# A minibinder against GldH, one swap at a time

The target is the gliding motility lipoprotein GldH from Bacteroidota: MHHKLLPVLTACILFLSSCGYHAVYDRNVSIQHSLWYKDEAAHFEIDIEDTLATYDFFINLRNSTDYRFNNLYLFMTTKFPNGNLTCDTIECVLADNEGKWLGKGWGHLKENEILLNQSMVFPLRGKYEFWIQQAMRADTLKGIANVGLRIVKVTE

The starting design is a 75-residue minibinder: MKKRRYLGPFGERIDVEIEPDGVTFRIYSETPLVRMFSEIRLSYDRELLREFLEALGIEDPAEAAEALLREAEEQ

Structure prediction before any mutation:
Amino acid sequence: MHHKLLPVLTACILFLSSCGYHAVYDRNVSIQHSLWYKDEAAHFEIDIEDTLATYDFFINLRNSTDYRFNNLYLFMTTKFPNGNLTCDTIECVLADNEGKWLGKGWGHLKENEILLNQSMVFPLRGKYEFWIQQAMRADTLKGIANVGLRIVKVTE
Amino acid sequence: MKKRRYLGPFGERIDVEIEPDGVTFRIYSETPLVRMFSEIRLSYDRELLREFLEALGIEDPAEAAEALLREAEEQ
């Protein structure tokens, strides 16, 4: 082992550490009074330049311990830079079969970071928009305080 | 009306419905905490299809796009 190789590796490690695991997008929308009306969409938008990188895609949810269900159904509509739309139906598990909350927190709010997609690629460069709505059967859903989107660049 | 099925790189089931005026992708995925169903309809644009198939992690996305275009023409 030549000692001259160590400084180069150290520089590469530092560079990779600064680039490799930071969220490129992390936004949360508050649901007013934790009363989520069926037609109320949380809106998010991000500009994507790098179509070769992979990304991890998370939904952030903050639920009250007064939330009445073990799960949460969501509709997510995504608008691509070319105008194409996708419609996603997502079931998120918030509590186990015994009713214990899976989210983190010591108070009446539980924080959930839910990995939706791993190592995904954005196929087009440009602006993506996302709308997230509750898809439970109730017209007004009680007990969801926040919904958010977190996108982490994994590779370059 | 023709149908194809692919598997994604993380075990996703990808169902493709081929119609005269477009192609519909239905993507099913499941982790311990999430069940997800995604649906998108694309026009028969070769480059758009190739880019979307590549983003889904389909092997040889250019050939897969051509296969979809040929099957659409057979209708």
């Amino acid at each position: 082992m030549h000692h001259k190789l160590l400084p180069v590796l150290t520089a590469c490690i530092l560079f990779l550490s600064s680039c490799g695991y930071h969220a490129v997008y992390d936004r949360n929308v508050s649901i007013q009074h934790s009363l989520w009306y069926k037609d109320e969409a949380a809106h998010f938008e991000i500009d994507i330049e790098d179509t070769l990188a992979t990304y991890d895609f998370f939904i952030n949810l903050r639920n009250s311990t007064d939330y009445r269900f073990n799960n949460l159904y969501l509709f997510m509509t995504t608008k691509f830079p070319n105008g194409n739309l996708t419609c996603d139906t997502i079931e998120c598990v918030l509590a186990d079969n015994e009713g214990k909350w899976l989210g983190k927190g010591w108070g009446h709010l539980k924080e959930n970071e839910i990995l939706l997609n791993q190592s995904m690629v954005f196929p087009l460069r440009g602006k993506y928009e996302f709308w997230i709505q509750q898809a439970m059967r109730a017209d007004t859903l009680k007990g969801i305080a926040n919904v958010g989107l977190r996108i982490v660049k994994v590779t370059e | 009306m023709k149908k194809r099925r692919y598997l994604g790189p993380f075990g996703e089931r990808i169902d493709v419905e081929i119609e005269p005026d477009g192609v519909t992708f239905r993507i099913y995925s499941e982790t311990p905490l999430v069940r997800m169903f995604s649906e998108i309809r694309l026009s028969y644009d070769r480059e758009l299809l190739r880019e979307f198939l590549e983003a889904l992690g389909i092997e040889d996305p250019a050939e897969a796009a051509e296969a979809l275009l040929r099957e659409a023409e057979e209708q």

All structures and outcomes here are computed rather than measured, and each effect comes from comparing predicted interfaces.

The site lies mostly on the target's strands. Binder residues Leu33, Arg35, Phe37 and Glu39, running from a loop into strand 4, make backbone hydrogen bonds with target Val93, Glu91, Thr89 and Cys87, respectively. This is the pattern of antiparallel strand pairing.

Between these rungs, binder Val34 and Met36 lie against a patch that includes target Ile90, Ile114 and Leu116, while binder Ser38 hydrogen-bonds to target Asp88. Further along, binder Ile40 meets target Phe80 and Thr86, and Ala55 in the binder's first helix rests on target Pro123.

Each step makes one swap in the parent, meaning the best design so far.

## Step 1: E39D

In silico, the E39D variant's predicted affinity falls far below the parent's. Binder Glu39 pairs with target Cys87 through its backbone, and aspartate offers the same charge on a side chain one carbon shorter. The variant cannot be placed on the target reliably, so its contacts cannot tell us why so small a change costs so much. The parent stays.

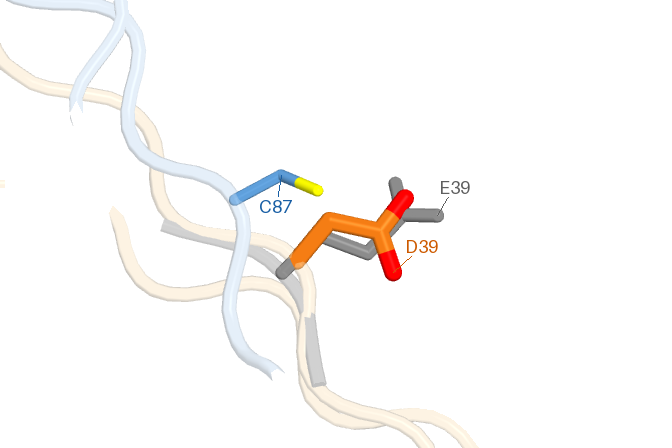
E39D near target Cys87, with the variant laid onto the parent's pose; the old side chain is gray, the new one orange and the target blue. The close-ups each come from a single predicted structure, whose polar contacts are dashed; only those that persist from model to model count as bonds in the text.

## Step 2: L33I

L33I is a predicted regression from the parent. Binder Leu33 sits in the loop just before strand 4, sharing a backbone hydrogen bond with target Val93. Isoleucine is similarly hydrophobic but branches closer to the backbone, so shape may matter here. That remains a guess, because the variant's binding geometry is uncertain. We keep leucine.

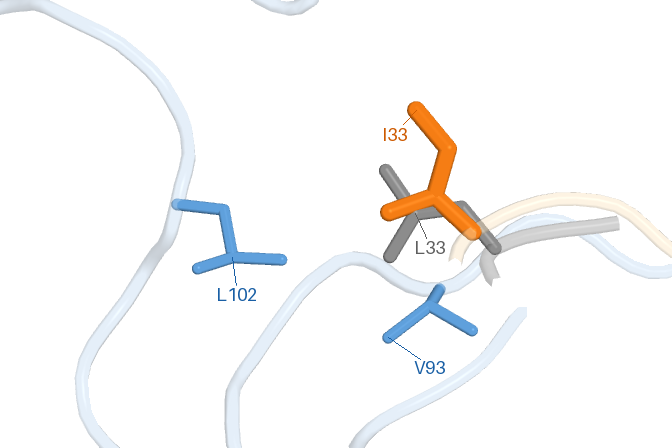
L33I, with target Val93 and Leu102.

## Step 3: F10N

The binder bearing F10N is predicted to engage the target far more tightly than the parent does. Phe10, in a binder loop, lies against target Gln118 and Ser119, whereas the smaller asparagine only grazes Gln118. Elsewhere, binder Arg41 gains a backbone hydrogen bond to target Asn84, and binder Val34 loses contact with target Ile114.

One reading is that a bulky ring suits this polar spot poorly, and that removing it lets strand 4 settle differently. The F10N variant becomes the parent.

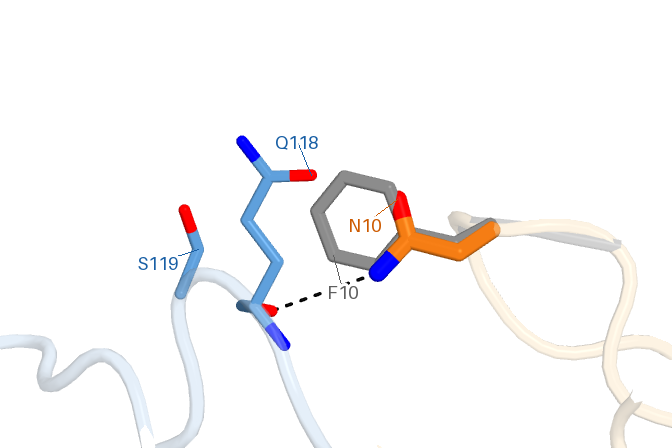
F10N, with target Gln118 and Ser119.

## Step 4: R35V

With R35V, computed affinity declines steeply relative to the parent. Binder Arg35 pairs with the backbone of target Glu91, lies against that residue and forms a salt bridge with it. Valine generally suits strands, but it has neither arginine's reach nor its charge. Losing the salt bridge is a likely cause, although the variant has no dependable pose to inspect. Arg35 stays.

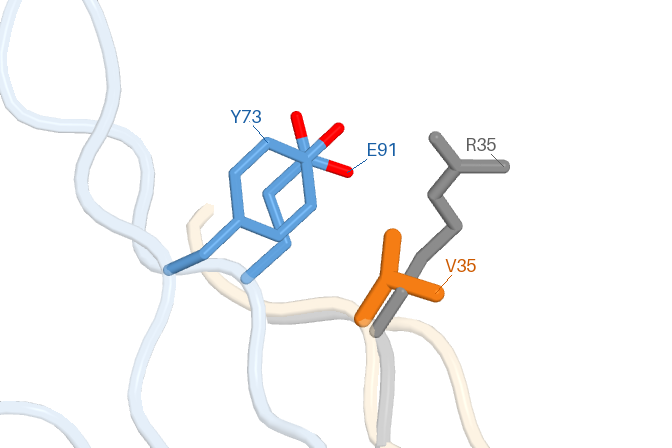
R35V, with target Tyr73 and Glu91.

## Step 5: S38Y

S38Y comes out as a large predicted setback. In the parent, binder Ser38 sits within the paired strand and hydrogen-bonds to target Asp88. Tyrosine also has a hydroxyl, but carries it beyond a large ring that probably has no room here. No clear binding arrangement emerges for the variant, and we keep serine.

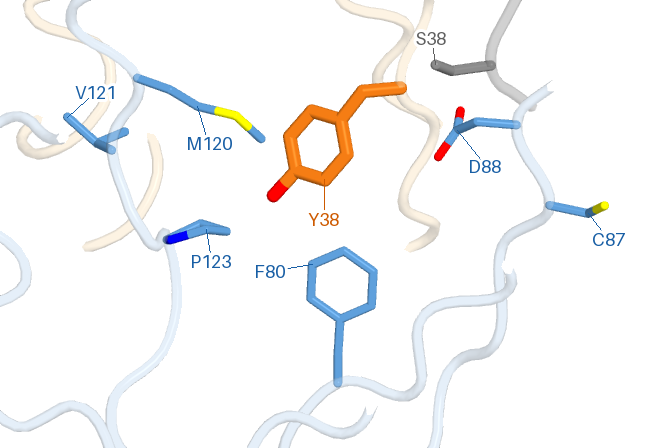
S38Y, with target Phe80, Cys87, Asp88, Met120, Val121 and Pro123.

## Step 6: F37E

With F37E, the binder is expected to hold the target more tightly than the parent does. Binder residue 37 makes the same backbone hydrogen bond to target Thr89 before and after, so the contacts do not explain the gain.

Side chains alternate sides along a strand, which should point this one away from binder Met36 and Ser38. If it faces water, glutamate may suit it better than an aromatic ring. F37E is carried forward with F10N.

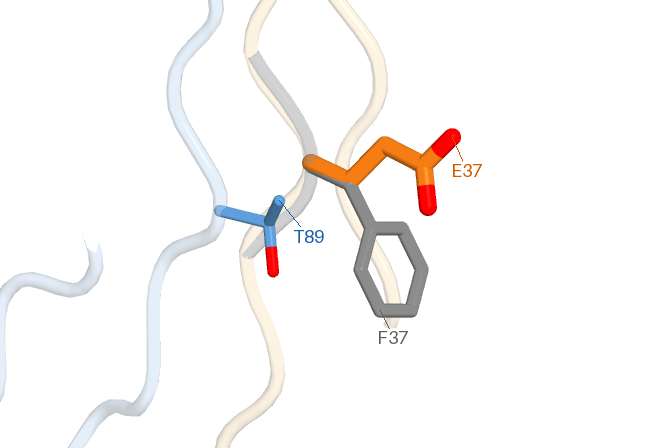
F37E, with target Thr89.

## Step 7: A55L

The A55L variant's modelled affinity drops far below the parent's. Ala55, on binder helix 1, fits against target Val121 and Pro123, while leucine finds no lasting contact. Binder Ile40 also loses its contacts with target Phe80 and Leu85, and binder Arg41 loses its bond to target Asn84. The extra bulk seems to unseat the end of the paired strand. The parent is unchanged.

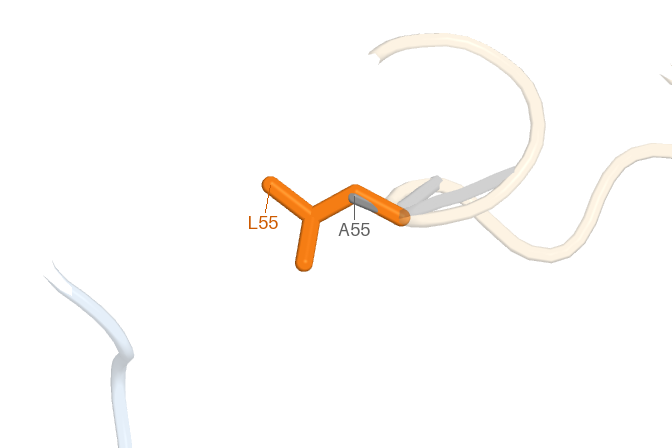
A55L, with the old binder laid onto the new pose and no target residue near enough to draw.

## Step 8: A55E

A55E is a major predicted regression from the parent. Glutamate gives up alanine's contacts with target Val121 and Pro123 without forming stable new ones, and the binder shifts position. Binder Ile40 and Arg41 lose the same partners as in step 7. A charge is a poor match for this nonpolar spot, but the leucine result suggests that size alone could do the damage. Ala55 stays.

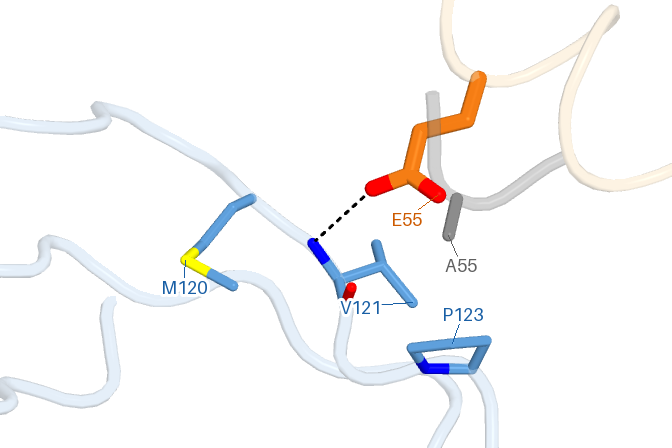
A55E, with target Met120, Val121 and Pro123.

## Step 9: M36I

The binder carrying M36I is predicted to bind much less tightly than the parent. Binder Met36 reaches from strand 4 to target Asp88, Ile90 and Leu116, and isoleucine keeps only the latter two. Packing also disappears at both ends of the pairing: binder Leu33 against target Val93, and binder Ile40 against target Phe80 and Leu85. Flexible, unbranched methionine probably adapts to this surface better than isoleucine can. We keep Met36.

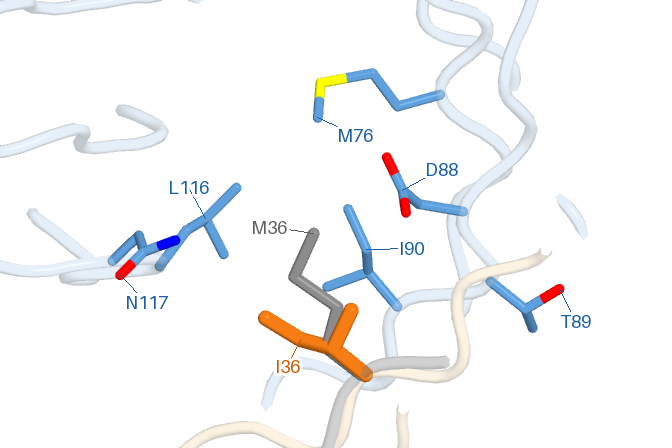
M36I, with target Met76, Asp88, Thr89, Ile90, Leu116 and Asn117.

## Step 10: A55K

For A55K, predicted affinity declines sharply against the parent. Lysine still touches target Pro123 but loses Val121. Once more, binder Ile40 parts from target Phe80 and Leu85, and binder Arg41 from target Asn84. Neutral, negative and positive replacements all fare badly, which points to size more than charge. The swap is dropped.

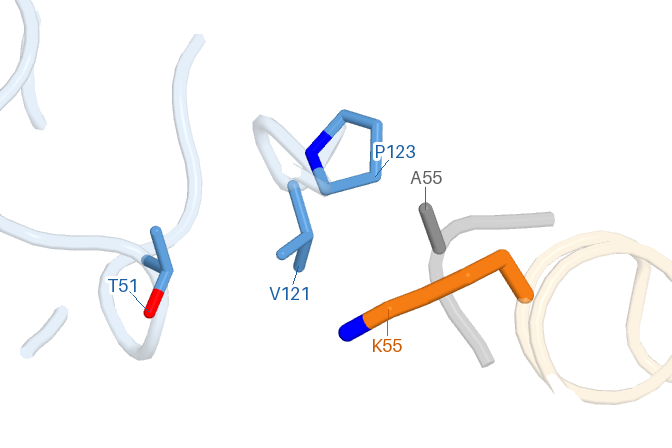
A55K, with target Thr51, Val121 and Pro123.

## Step 11: L48V

L48V registers as a large computed loss against the parent. Leu48, on binder helix 1, rests against target Leu124. With valine the binder moves, and residue 48 meets target Leu5 instead. Binder Ile40 loses target Phe80 and Leu85, and the bond from binder Arg41 to target Asn84 goes too. Leucine's extra reach may help hold the helix in place, and it stays.

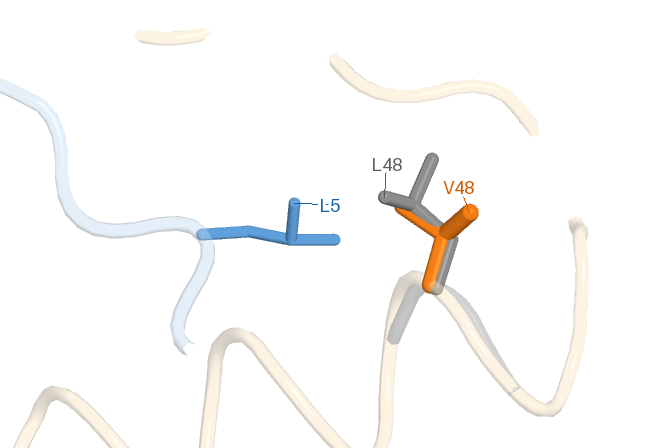
L48V near target Leu5, with the old binder laid onto the new pose.

## Step 12: E39D

E39D, now made alongside F10N and F37E, gives a binder expected to engage far less tightly than the parent. This time we can see that Asp39 keeps the backbone bond to target Cys87. However, binder Leu33 no longer nestles against target Val93, nor binder Ile40 against target Phe80 and Leu85. Aspartate is generally less comfortable in strands than glutamate, which could account for both this step and step 1. We keep Glu39.

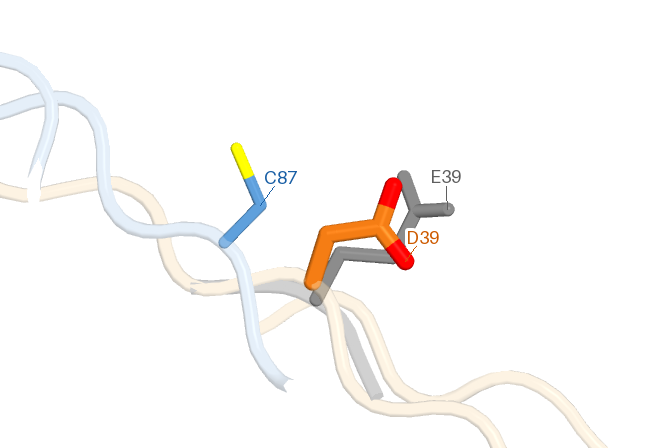
E39D, with target Cys87.

## Step 13: L33N

The L33N variant's computed affinity is much lower than the parent's. Asparagine preserves the backbone hydrogen bond to target Val93 but loses leucine's packing against it, and binder Ile40 loses target Leu85. Together with L33I, this suggests that the position needs both leucine's hydrophobicity and its shape. Leu33 stays.

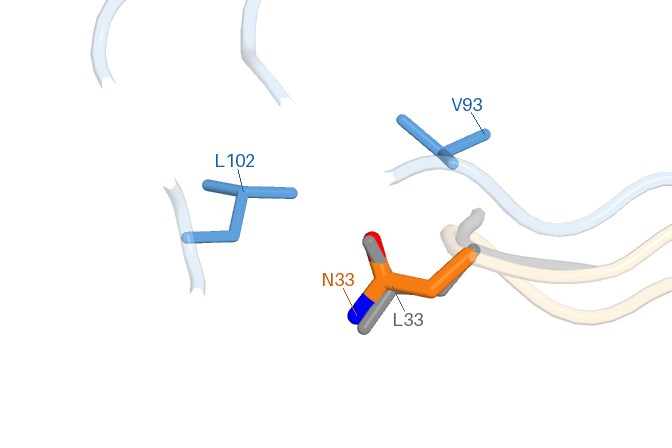
L33N, with target Val93 and Leu102.

## Step 14: E39H

E39H is a predicted step down from the parent. Histidine retains the backbone bond to target Cys87 and even adds packing against it, so the contacts do not account for the loss. Since aspartate also fares poorly, glutamate's advantage may lie in length and charge together. The parent stands.

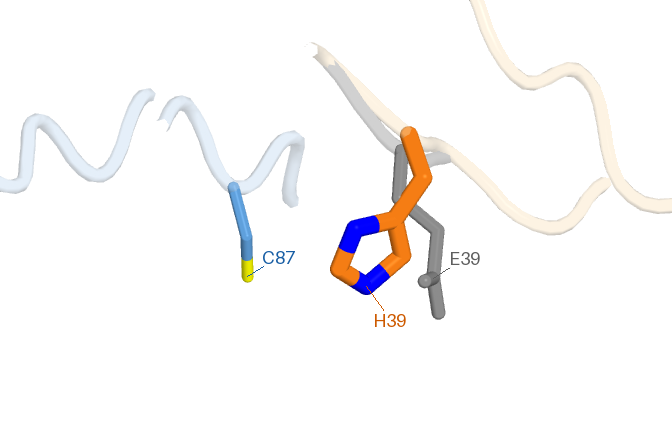
E39H, with target Cys87.

## Step 15: E51L

The binder bearing E51L is modelled as engaging the target more tightly than the parent does. Residue 51, on binder helix 1, only brushes target Pro123 and Leu124, whether it is glutamate or leucine. No new contact explains the gain, though an uncharged, hydrophobic side chain may be a better neighbor for this nonpolar loop. E51L is carried into the new parent.

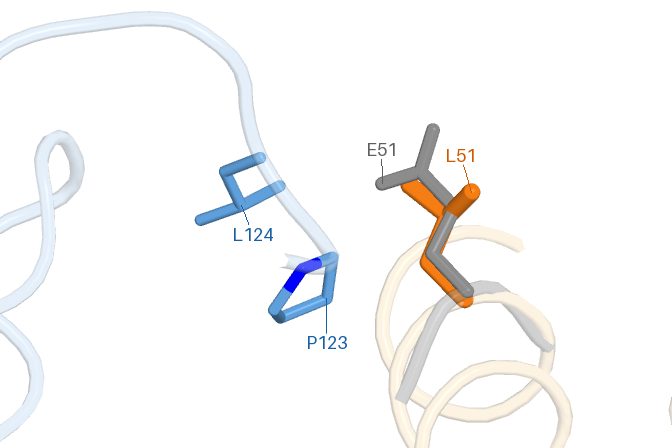
E51L, with target Pro123 and Leu124.

## Step 16: F52A

With F52A, predicted affinity declines relative to the parent. Phe52, on binder helix 1, presses against target Phe80 and Pro123, whereas alanine makes no consistent contact. Binder Leu33 also loses its packing with target Val93, as does binder Ile40 with target Phe80 and Leu85. The ring probably fills hydrophobic space that a methyl group leaves empty. We keep Phe52.

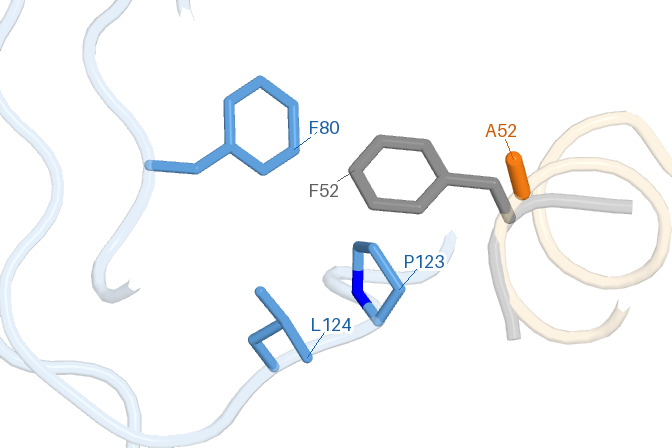
F52A, with target Phe80, Pro123 and Leu124.

## Step 17: A55I

A55I is a large predicted regression from the parent. Isoleucine keeps contact with target Pro123 but not Val121. Binder Leu51 now settles onto target Pro123, while binder Ile40 loses target Leu85. As with the other swaps at position 55, the likely problem is too much bulk where the helix comes close to the target. Ala55 stays.

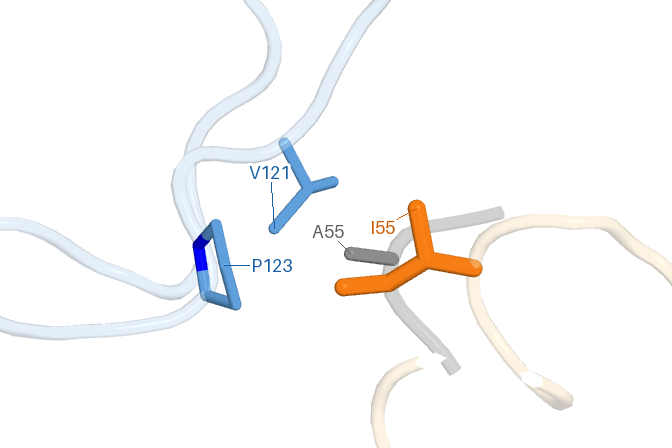
A55I, with target Val121 and Pro123.

## The final design

The best design of the series is the one from step 15: MKKRRYLGPNGERIDVEIEPDGVTFRIYSETPLVRMESEIRLSYDRELLRLFLEALGIEDPAEAAEALLREAEEQ

It carries F10N, F37E and E51L. Its predicted binding is far better than that of the starting design, and its interface is modelled with confidence.

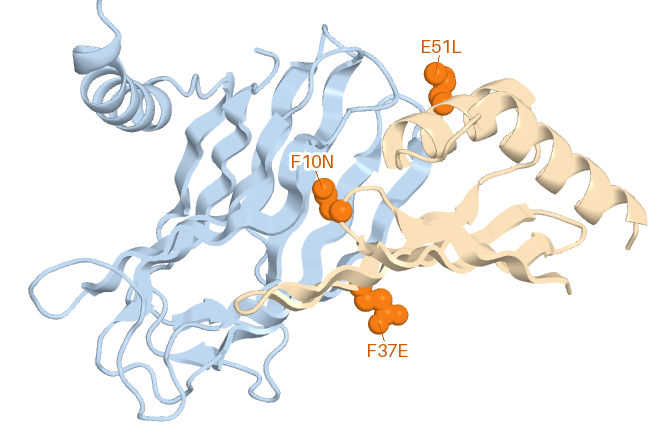
The whole final complex, with the target in pale blue, the binder in pale orange and the side chains changed by F10N, F37E and E51L as orange spheres.

## What this target wants from a binder

The predictions favor a binder whose backbone pairs with target Val93, Glu91, Thr89 and Cys87, with a further bond to target Asn84. Side chains matter along this pairing too. Binder position 33 prefers leucine against target Val93, and position 35 an arginine that can form a salt bridge with target Glu91. Binder position 36 prefers flexible methionine over target Ile90 and Leu116, and position 38 a small hydrogen-bonding serine beside target Asp88. Glutamate is the best residue tried at binder positions 37 and 39, for reasons the contacts leave open.

They also favor close hydrophobic packing around target Phe80 and the loop from Val121 to Leu124. The binder supplies this with leucine at 48, an aromatic ring at 52 and a small alanine at 55. Binder Ile40 is never swapped, but many of the lower-ranked variants lose its contact with target Phe80 or Leu85. At the rim, the predictions prefer asparagine to phenylalanine at binder position 10, and leucine to glutamate at 51.

In the binder, they argue against side chains larger than alanine at 55, a bulky ring at 38, smaller residues at 48 or 52, and aspartate or histidine at 39. They also disfavor a polar residue at 33 and the β-branched replacements tried at 33, 35 and 36.